# Substitutions in a minibinder against a Cannabaceae S-protein homolog

A tyrosine on a strand of the target, an S-protein homolog from Cannabaceae, offered a binder two things: a ring to pack against and a backbone to pair with. A 65-residue minibinder was modelled against this site. Every structure and effect reported here was computed rather than measured, with effects based on how a structure prediction model scored the interface.

Target sequence: MLRLLQTCIMVTTLFSCAQAIVNERPQPPTQDRTLEQVEIKNILDGKQDLSVHCKSGDDDFGVHNLSYNATYSLSFRRNFRGTTLIECGFSWDWGKQSHHTDIYTPEGPNCRAPNKCLWYIIPSGPCLSHSNSFEYRCFPWDK

Starting binder: MTEVITILIKNDATEKQVDEILKELQKEASRPPNSNKTYRVLSDSKPTQIPGTKVKKYKITVEIQ

Predicted structure:
Amino acid sequence: MLRLLQTCIMVTTLFSCAQAIVNERPQPPTQDRTLEQVEIKNILDGKQDLSVHCKSGDDDFGVHNLSYNATYSLSFRRNFRGTTLIECGFSWDWGKQSHHTDIYTPEGPNCRAPNKCLWYIIPSGPCLSHSNSFEYRCFPWDK
Amino acid sequence: MTEVITILIKNDATEKQVDEILKELQKEASRPPNSNKTYRVLSDSKPTQIPGTKVKKYKITVEIQ
């Protein structure tokens, strides 16, 4: 299905090419060429550290610990089916707070330049904005 | 010069959740690179519910100097 040989070539040239070879498949030329860009920013009160763990059907982006005001950036391409979904887990306060949110969905706004998606993590829930925008969409946690 | 901050919140949010969200977003707007600007709240409208949804829209008009 995927080409394992290209993965081996990627390992062979790892010093400068590791990020450049995440996409091993030919892509349709017109709609999916631009990367989706998402940032997640920790603005929890009390300057608490935030743990972020994002996954898609194809990738696990790993656990990232963010100090207050720090950002974590994701870049990805939509899959051919247009069904890309990225869900992130957010936890803080020694695990006493643990929540999940879809930060990218097929039905949501695109996150391609110049429309980078900016997620602000607030204790009450995450808020989505875009570069150079004063509009925020907030999704308070279920409690 | 004035700007409008538009905040769309699910209407099943508690008043505490809404207050916290509005407070924190106003604070975030006043951080760098925006720290060389003065924000003063001129007005905030009553929330409106978007018909057919559980979303409430809040508008905060600020003066930027």

The tyrosine was target Y136. The binder's first strand paired through T6 and L8 with the backbone of target F134, Y136 and C138. Its helix lay across target I122 and S124 and reached target K41. This binder served as the first working design, and each mutant was compared with the working design it came from.

## E3D and E24L

The mutant carrying E3D and E24L scored far below the working design and was dropped. Binder E3, on the first strand, had rested against target F134, and helix residue E24 against target I122. One substitution shortened an acid and the other replaced an acid with a hydrophobic group. No reliable pose emerged, and their effects could not be separated.

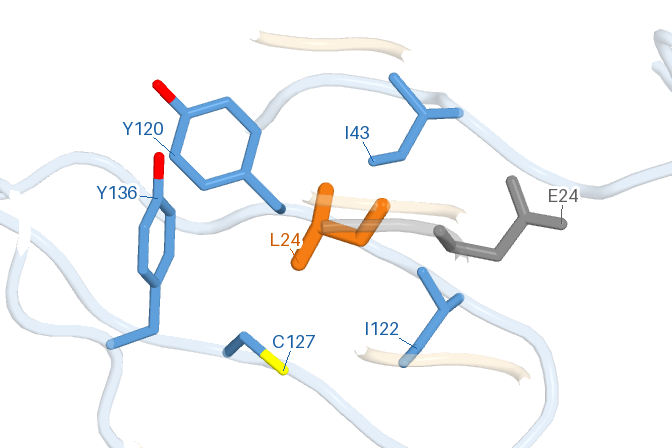
E24L near target I43, Y120, I122, C127 and Y136, with the old side chain gray, the new one orange and target residues blue. Here and below, any dashes link polar atoms that lie close in one sampled model; only those that persist from model to model count as bonds in the text.

## I5Y

I5Y made a better predicted binder and entered the working design. Like the isoleucine before it, this first-strand tyrosine lay against target F134 and Y136. A broad ring may have suited those aromatic neighbours better than a branched aliphatic chain. The gain came although binder T6 stopped packing against target E135, and binder E28 against target K41.

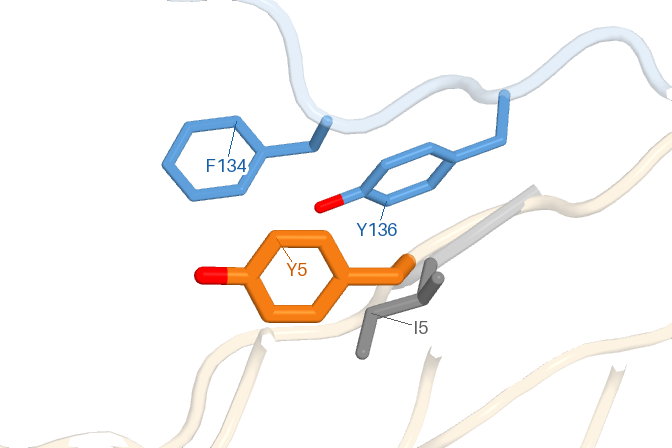
I5Y beside target F134 and Y136.

## K54D

The K54D mutant was predicted to bind better, and the substitution was kept. Neither residue at this binder loop position held a steady contact with the target, so contacts did not explain the benefit of reversing the charge.

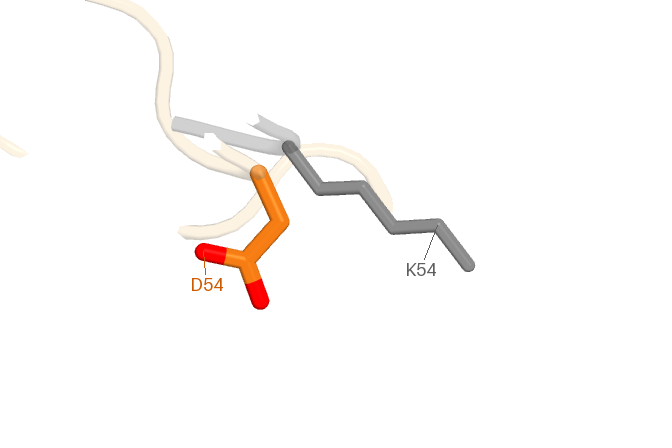
K54D, with no target residue near enough to draw.

## E24D

E24D scored about level with the working design and was not adopted. On the binder helix, glutamate had touched target I122. The shorter aspartate kept that contact, added target P123 and hydrogen-bonded to target S124. Among other shifts, binder I9 and A13 lost target P140, so gains and losses may have cancelled.

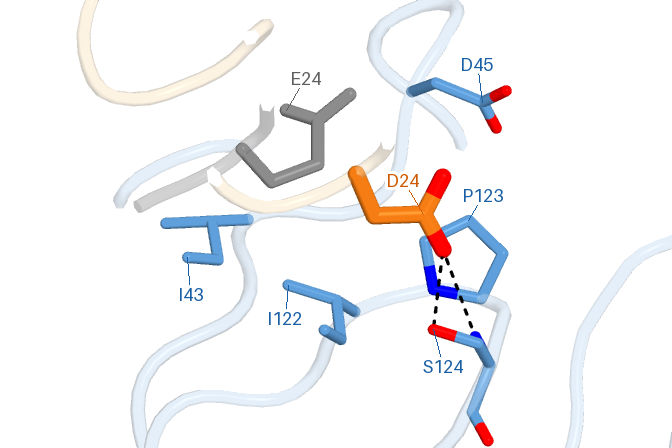
E24D among target I43, D45, I122, P123 and S124.

## Y5I

The reversion Y5I was a far poorer predicted binder, and tyrosine stayed. Isoleucine retained target Y136 but no longer reached F134, while binder I9 and A13 came away from target P140. This supported the inference that a ring at position 5 helped seat the strand.

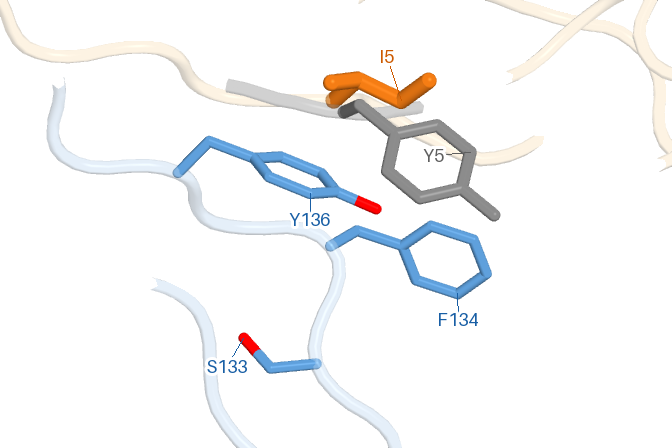
Y5I beside target S133, F134 and Y136.

## I9T and E20K

Together, I9T and E20K were predicted to bind far worse and were discarded. Strand residue I9 had leaned on target P140, whereas the smaller, polar threonine found no lasting partner. Helix residue E20 had touched target P123 and hydrogen-bonded to S124, but lysine only grazed S124 in a shifted pose. Removing a like charge near target D45 might have been expected to help, yet any such benefit was apparently outweighed. Either substitution could have caused the drop.

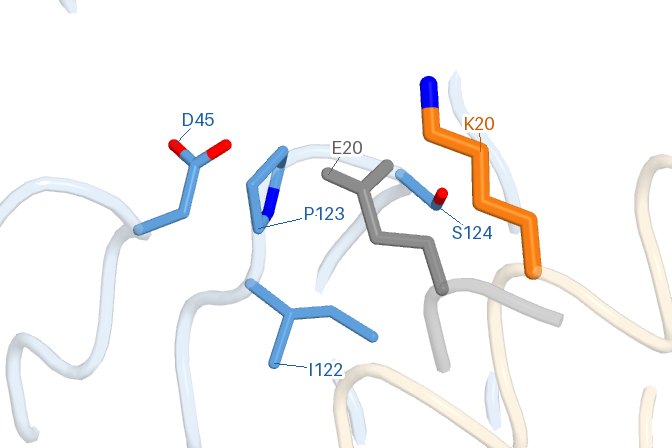
E20K near target D45, I122, P123 and S124.

## L8E and I21N

The mutant with L8E and I21N scored far below the working design and was set aside. Binder L8 had paired with the backbone of target Y136 and C138 while lying against E135 and R137. Binder I21, on the helix, had covered target I122, S124 and C138. The mutant could not be placed with confidence. Polar side chains plausibly disrupted this packing, though neither substitution was tested alone.

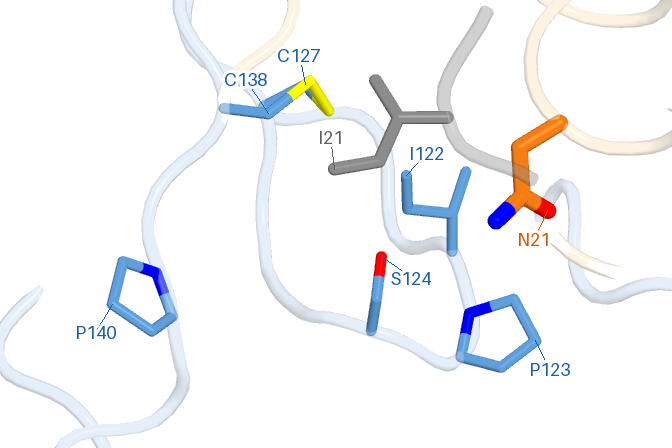
I21N among target I122, P123, S124, C127, C138 and P140.

## D44V and I64L

D44V with I64L gave a better predicted binder, and both were carried forward. These positions, on the binder's second and third strands, had no persistent target contact before or after. Elsewhere, binder Q17 and I21 gained target P140 as binder A13 lost it, and Q17 left target S124 and W141. Valine generally suits strands better than aspartate does, so an effect through the binder's fold was possible, but neither substitution could be credited individually.

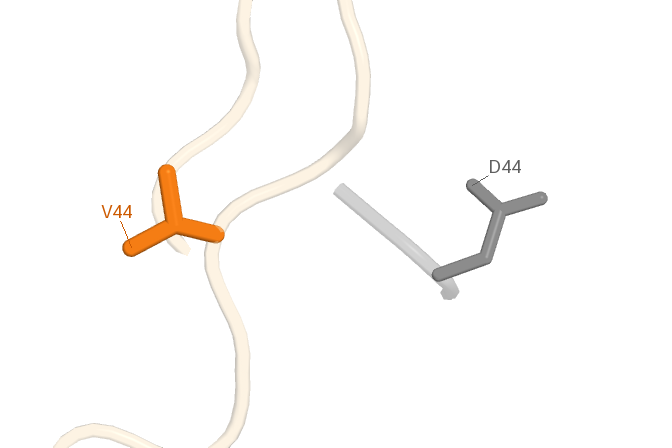
D44V, with the old binder laid onto the new pose and no target residue within drawing range.

## L25G

With L25G, the mutant was predicted to bind far worse, so leucine remained. This helix residue had nestled against target I122 and C127. Glycine held no target contact, and the binder took a different pose. Both the missing hydrophobic side chain and glycine's tendency to loosen helices may have contributed.

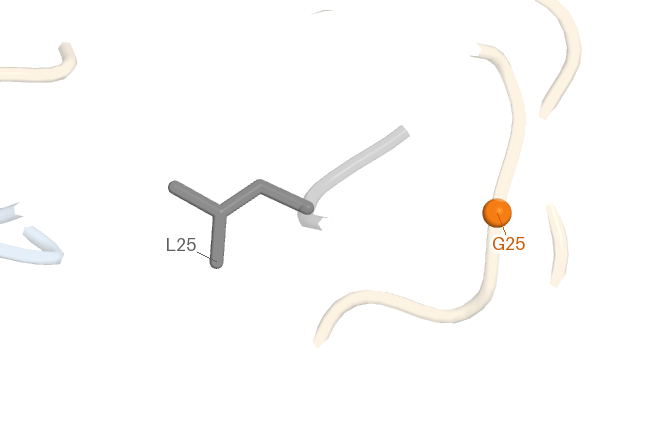
L25G, with the old binder overlaid on the new pose and no target residue close enough to show.

## I7L and I9V

Combining I7L and I9V produced a far poorer predicted binder, which was not kept. Binder I7 had sat against target Y136, and binder I9 against target P140. In the altered pose, L7 met target E135 and V9 only brushed target F134 and E135. Both substitutions preserved hydrophobicity, suggesting that shape or size mattered at one or both strand positions.

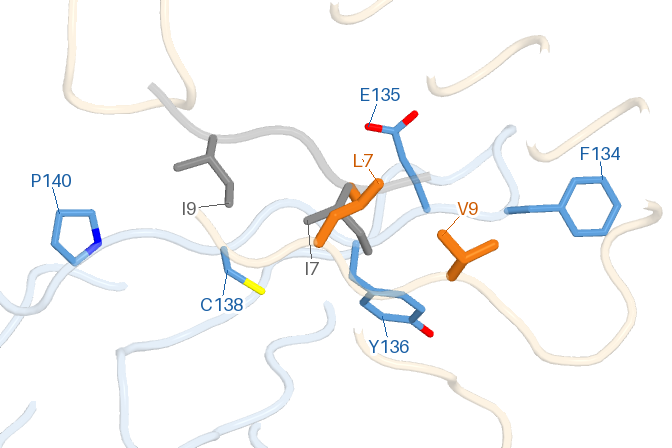
I7L and I9V with target F134, E135, Y136, C138 and P140.

## Q17W and I21S

The helix pair Q17W and I21S scored far below the working design and was dropped. Binder Q17 had touched target P140, and binder I21 had contacted target I122, C138 and P140. The mutant docked differently, with no steady partner for the bulky tryptophan and a hydrogen bond from serine to target E135. Lost hydrophobic packing would fit both this and the I21N mutant, although each carried a second substitution.

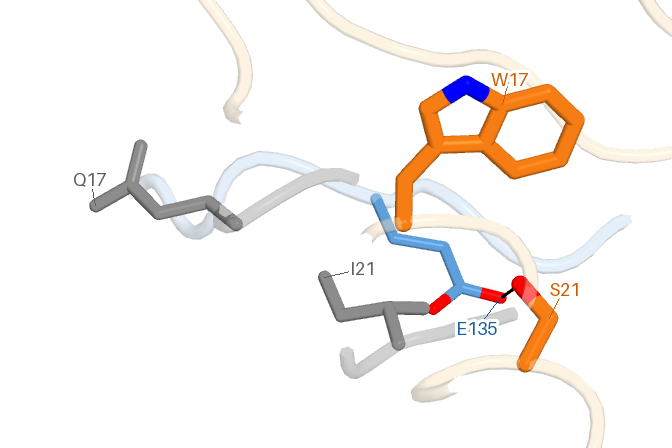
I21S and Q17W with target E135, the old binder laid onto the new pose.

## E28D

E28D was predicted to bind worse, and glutamate was retained. From the binder helix, E28 had touched target I43 and hydrogen-bonded to target Y68. Aspartate kept neither contact, and the pose changed. Since the charge was the same, the shorter reach was the likely cause.

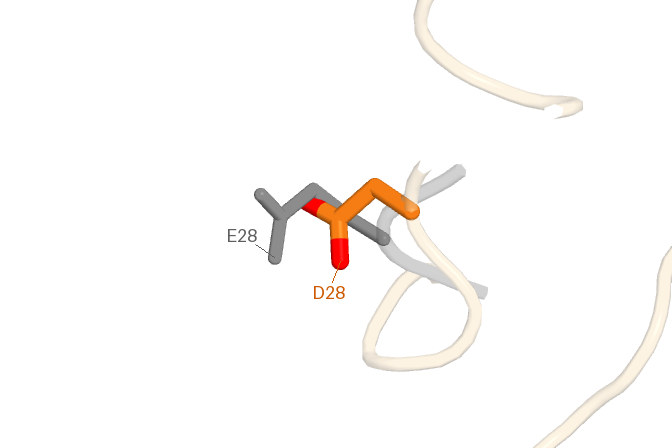
E28D, with the old binder superposed on the new pose and no target residue near enough to draw.

## L25E

The L25E mutant was a poorer predicted binder and was also left behind. Leucine's contacts with target I122 and C127 gave way to a different pose, in which the new glutamate lay near the like charge of target E135. As with glycine, the result suggested that this helix position needed a nonpolar side chain.

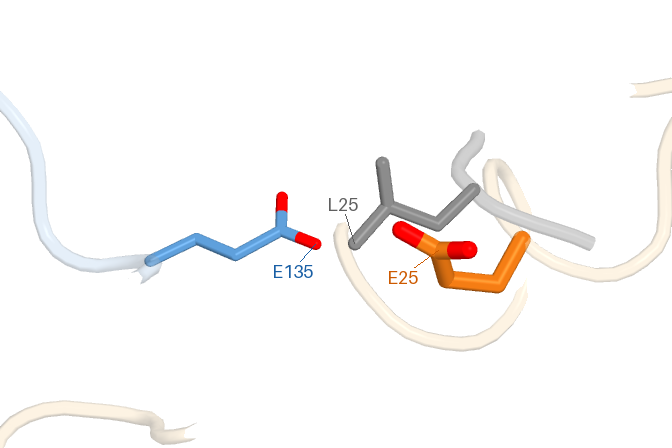
L25E near target E135, with the old binder laid onto the new pose.

## I9K

I9K scored far below the working design, which kept its isoleucine. That strand residue had rested on target P140, while the lysine mutant yielded no dependable pose. A long, charged side chain probably fitted poorly beside the proline ring. The threonine and valine mutants were consistent with a preference for isoleucine, but this one isolated the position.

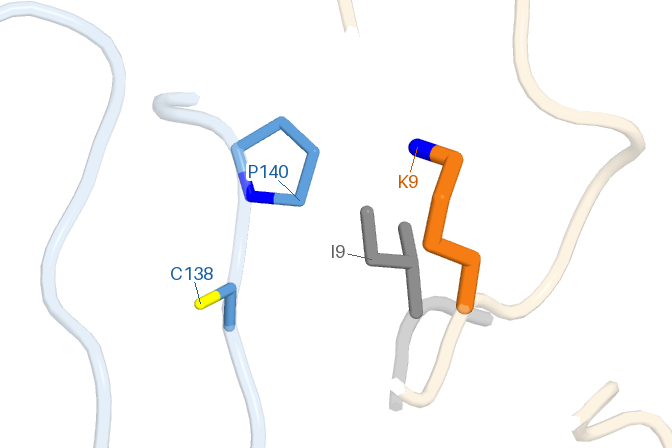
I9K near target C138 and P140, with the mutant laid onto the earlier design's pose.

## E24T and P33L

E24T with P33L was predicted to bind about as well as the working design, and neither was adopted. Binder E24 had by now been contacting target I122 and P123 and hydrogen-bonding to S124, whereas threonine touched target I43 and I122. In a binder loop, P33 had met target Y68 and N69, contacts that leucine lost. Binder A13 regained target P140 and binder Q17 regained target S124, perhaps offsetting the losses.

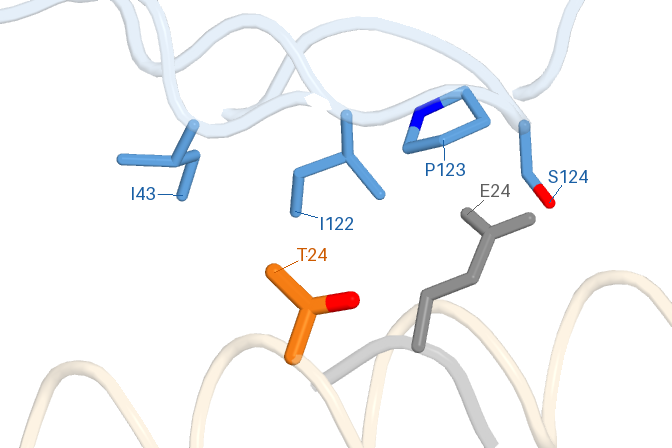
E24T beside target I43, I122, P123 and S124.

## A13M and V55Q

The mutant carrying A13M and V55Q scored above the working design and replaced it. Binder loop residue A13 had scarcely reached target P140, but the longer methionine spread over target S124, F139 and P140. On the binder's third strand, V55Q gave up a faint contact with target R137. The pose shifted, bringing binder K10 onto target F139 and P140 as binder I9 and Q17 left the proline. Methionine's added packing was a plausible explanation, though it was not separated from V55Q.

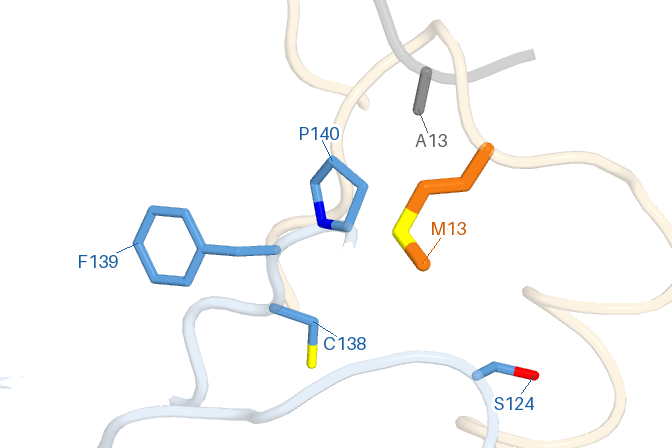
A13M with target S124, C138, F139 and P140.

## I21V

I21V left predicted binding about unchanged and was not taken up. On the binder helix, valine kept isoleucine's contacts with target I122 and C138 and lost the one with S124. A slightly smaller hydrophobic residue apparently sufficed.

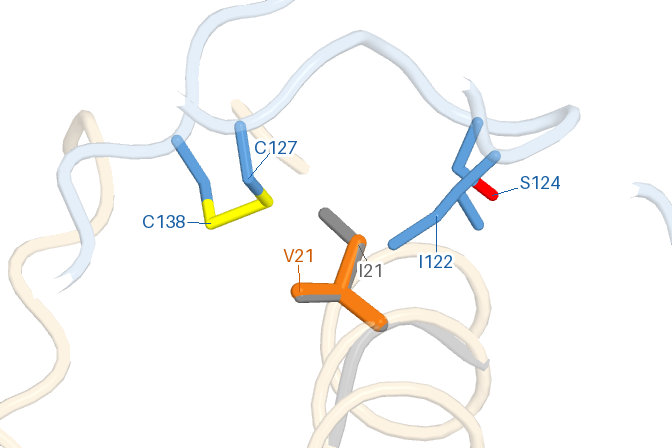
I21V beside target I122, S124, C127 and C138.

## The resulting design and the target's preferences

The best design carried I5Y, A13M, D44V, K54D, V55Q and I64L. It scored far above the starting binder, and its interface was predicted with confidence.

Final binder: MTEVYTILIKNDMTEKQVDEILKELQKEASRPPNSNKTYRVLSVSKPTQIPGTDQKKYKITVELQ

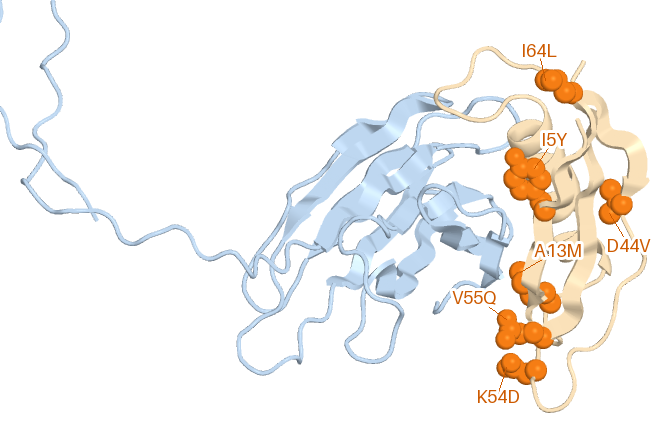
The whole final complex, with the target pale blue, the binder pale orange and side chains that differ from the start as orange spheres.

The predictions favored a binder strand paired through T6 and L8 with the backbone of target F134, Y136 and C138. Along that strand, they preferred tyrosine at position 5 against the target's aromatic rings, and retained isoleucines at 7 and 9, although I9 no longer touched target P140 in the final pose. A longer nonpolar residue at binder position 13, reaching target F139 and P140, accompanied a further gain, as did substitutions away from the interface.

On the binder helix, the favored designs had isoleucine or valine at 21 and leucine at 25 over target I122. They also had glutamate at 20, hydrogen-bonded to target S124, and glutamate at 28, long enough to reach target I43 and form a salt bridge with K41. Binder position 24 tolerated aspartate or threonine. The predictions disfavored lysine at 9, glycine or glutamate at 25 and a shorter acid at 28. On the weaker evidence of paired substitutions, they also argued against polar residues at 8 and 21, lysine at 20, and reshaping the isoleucines at 7 and 9 together.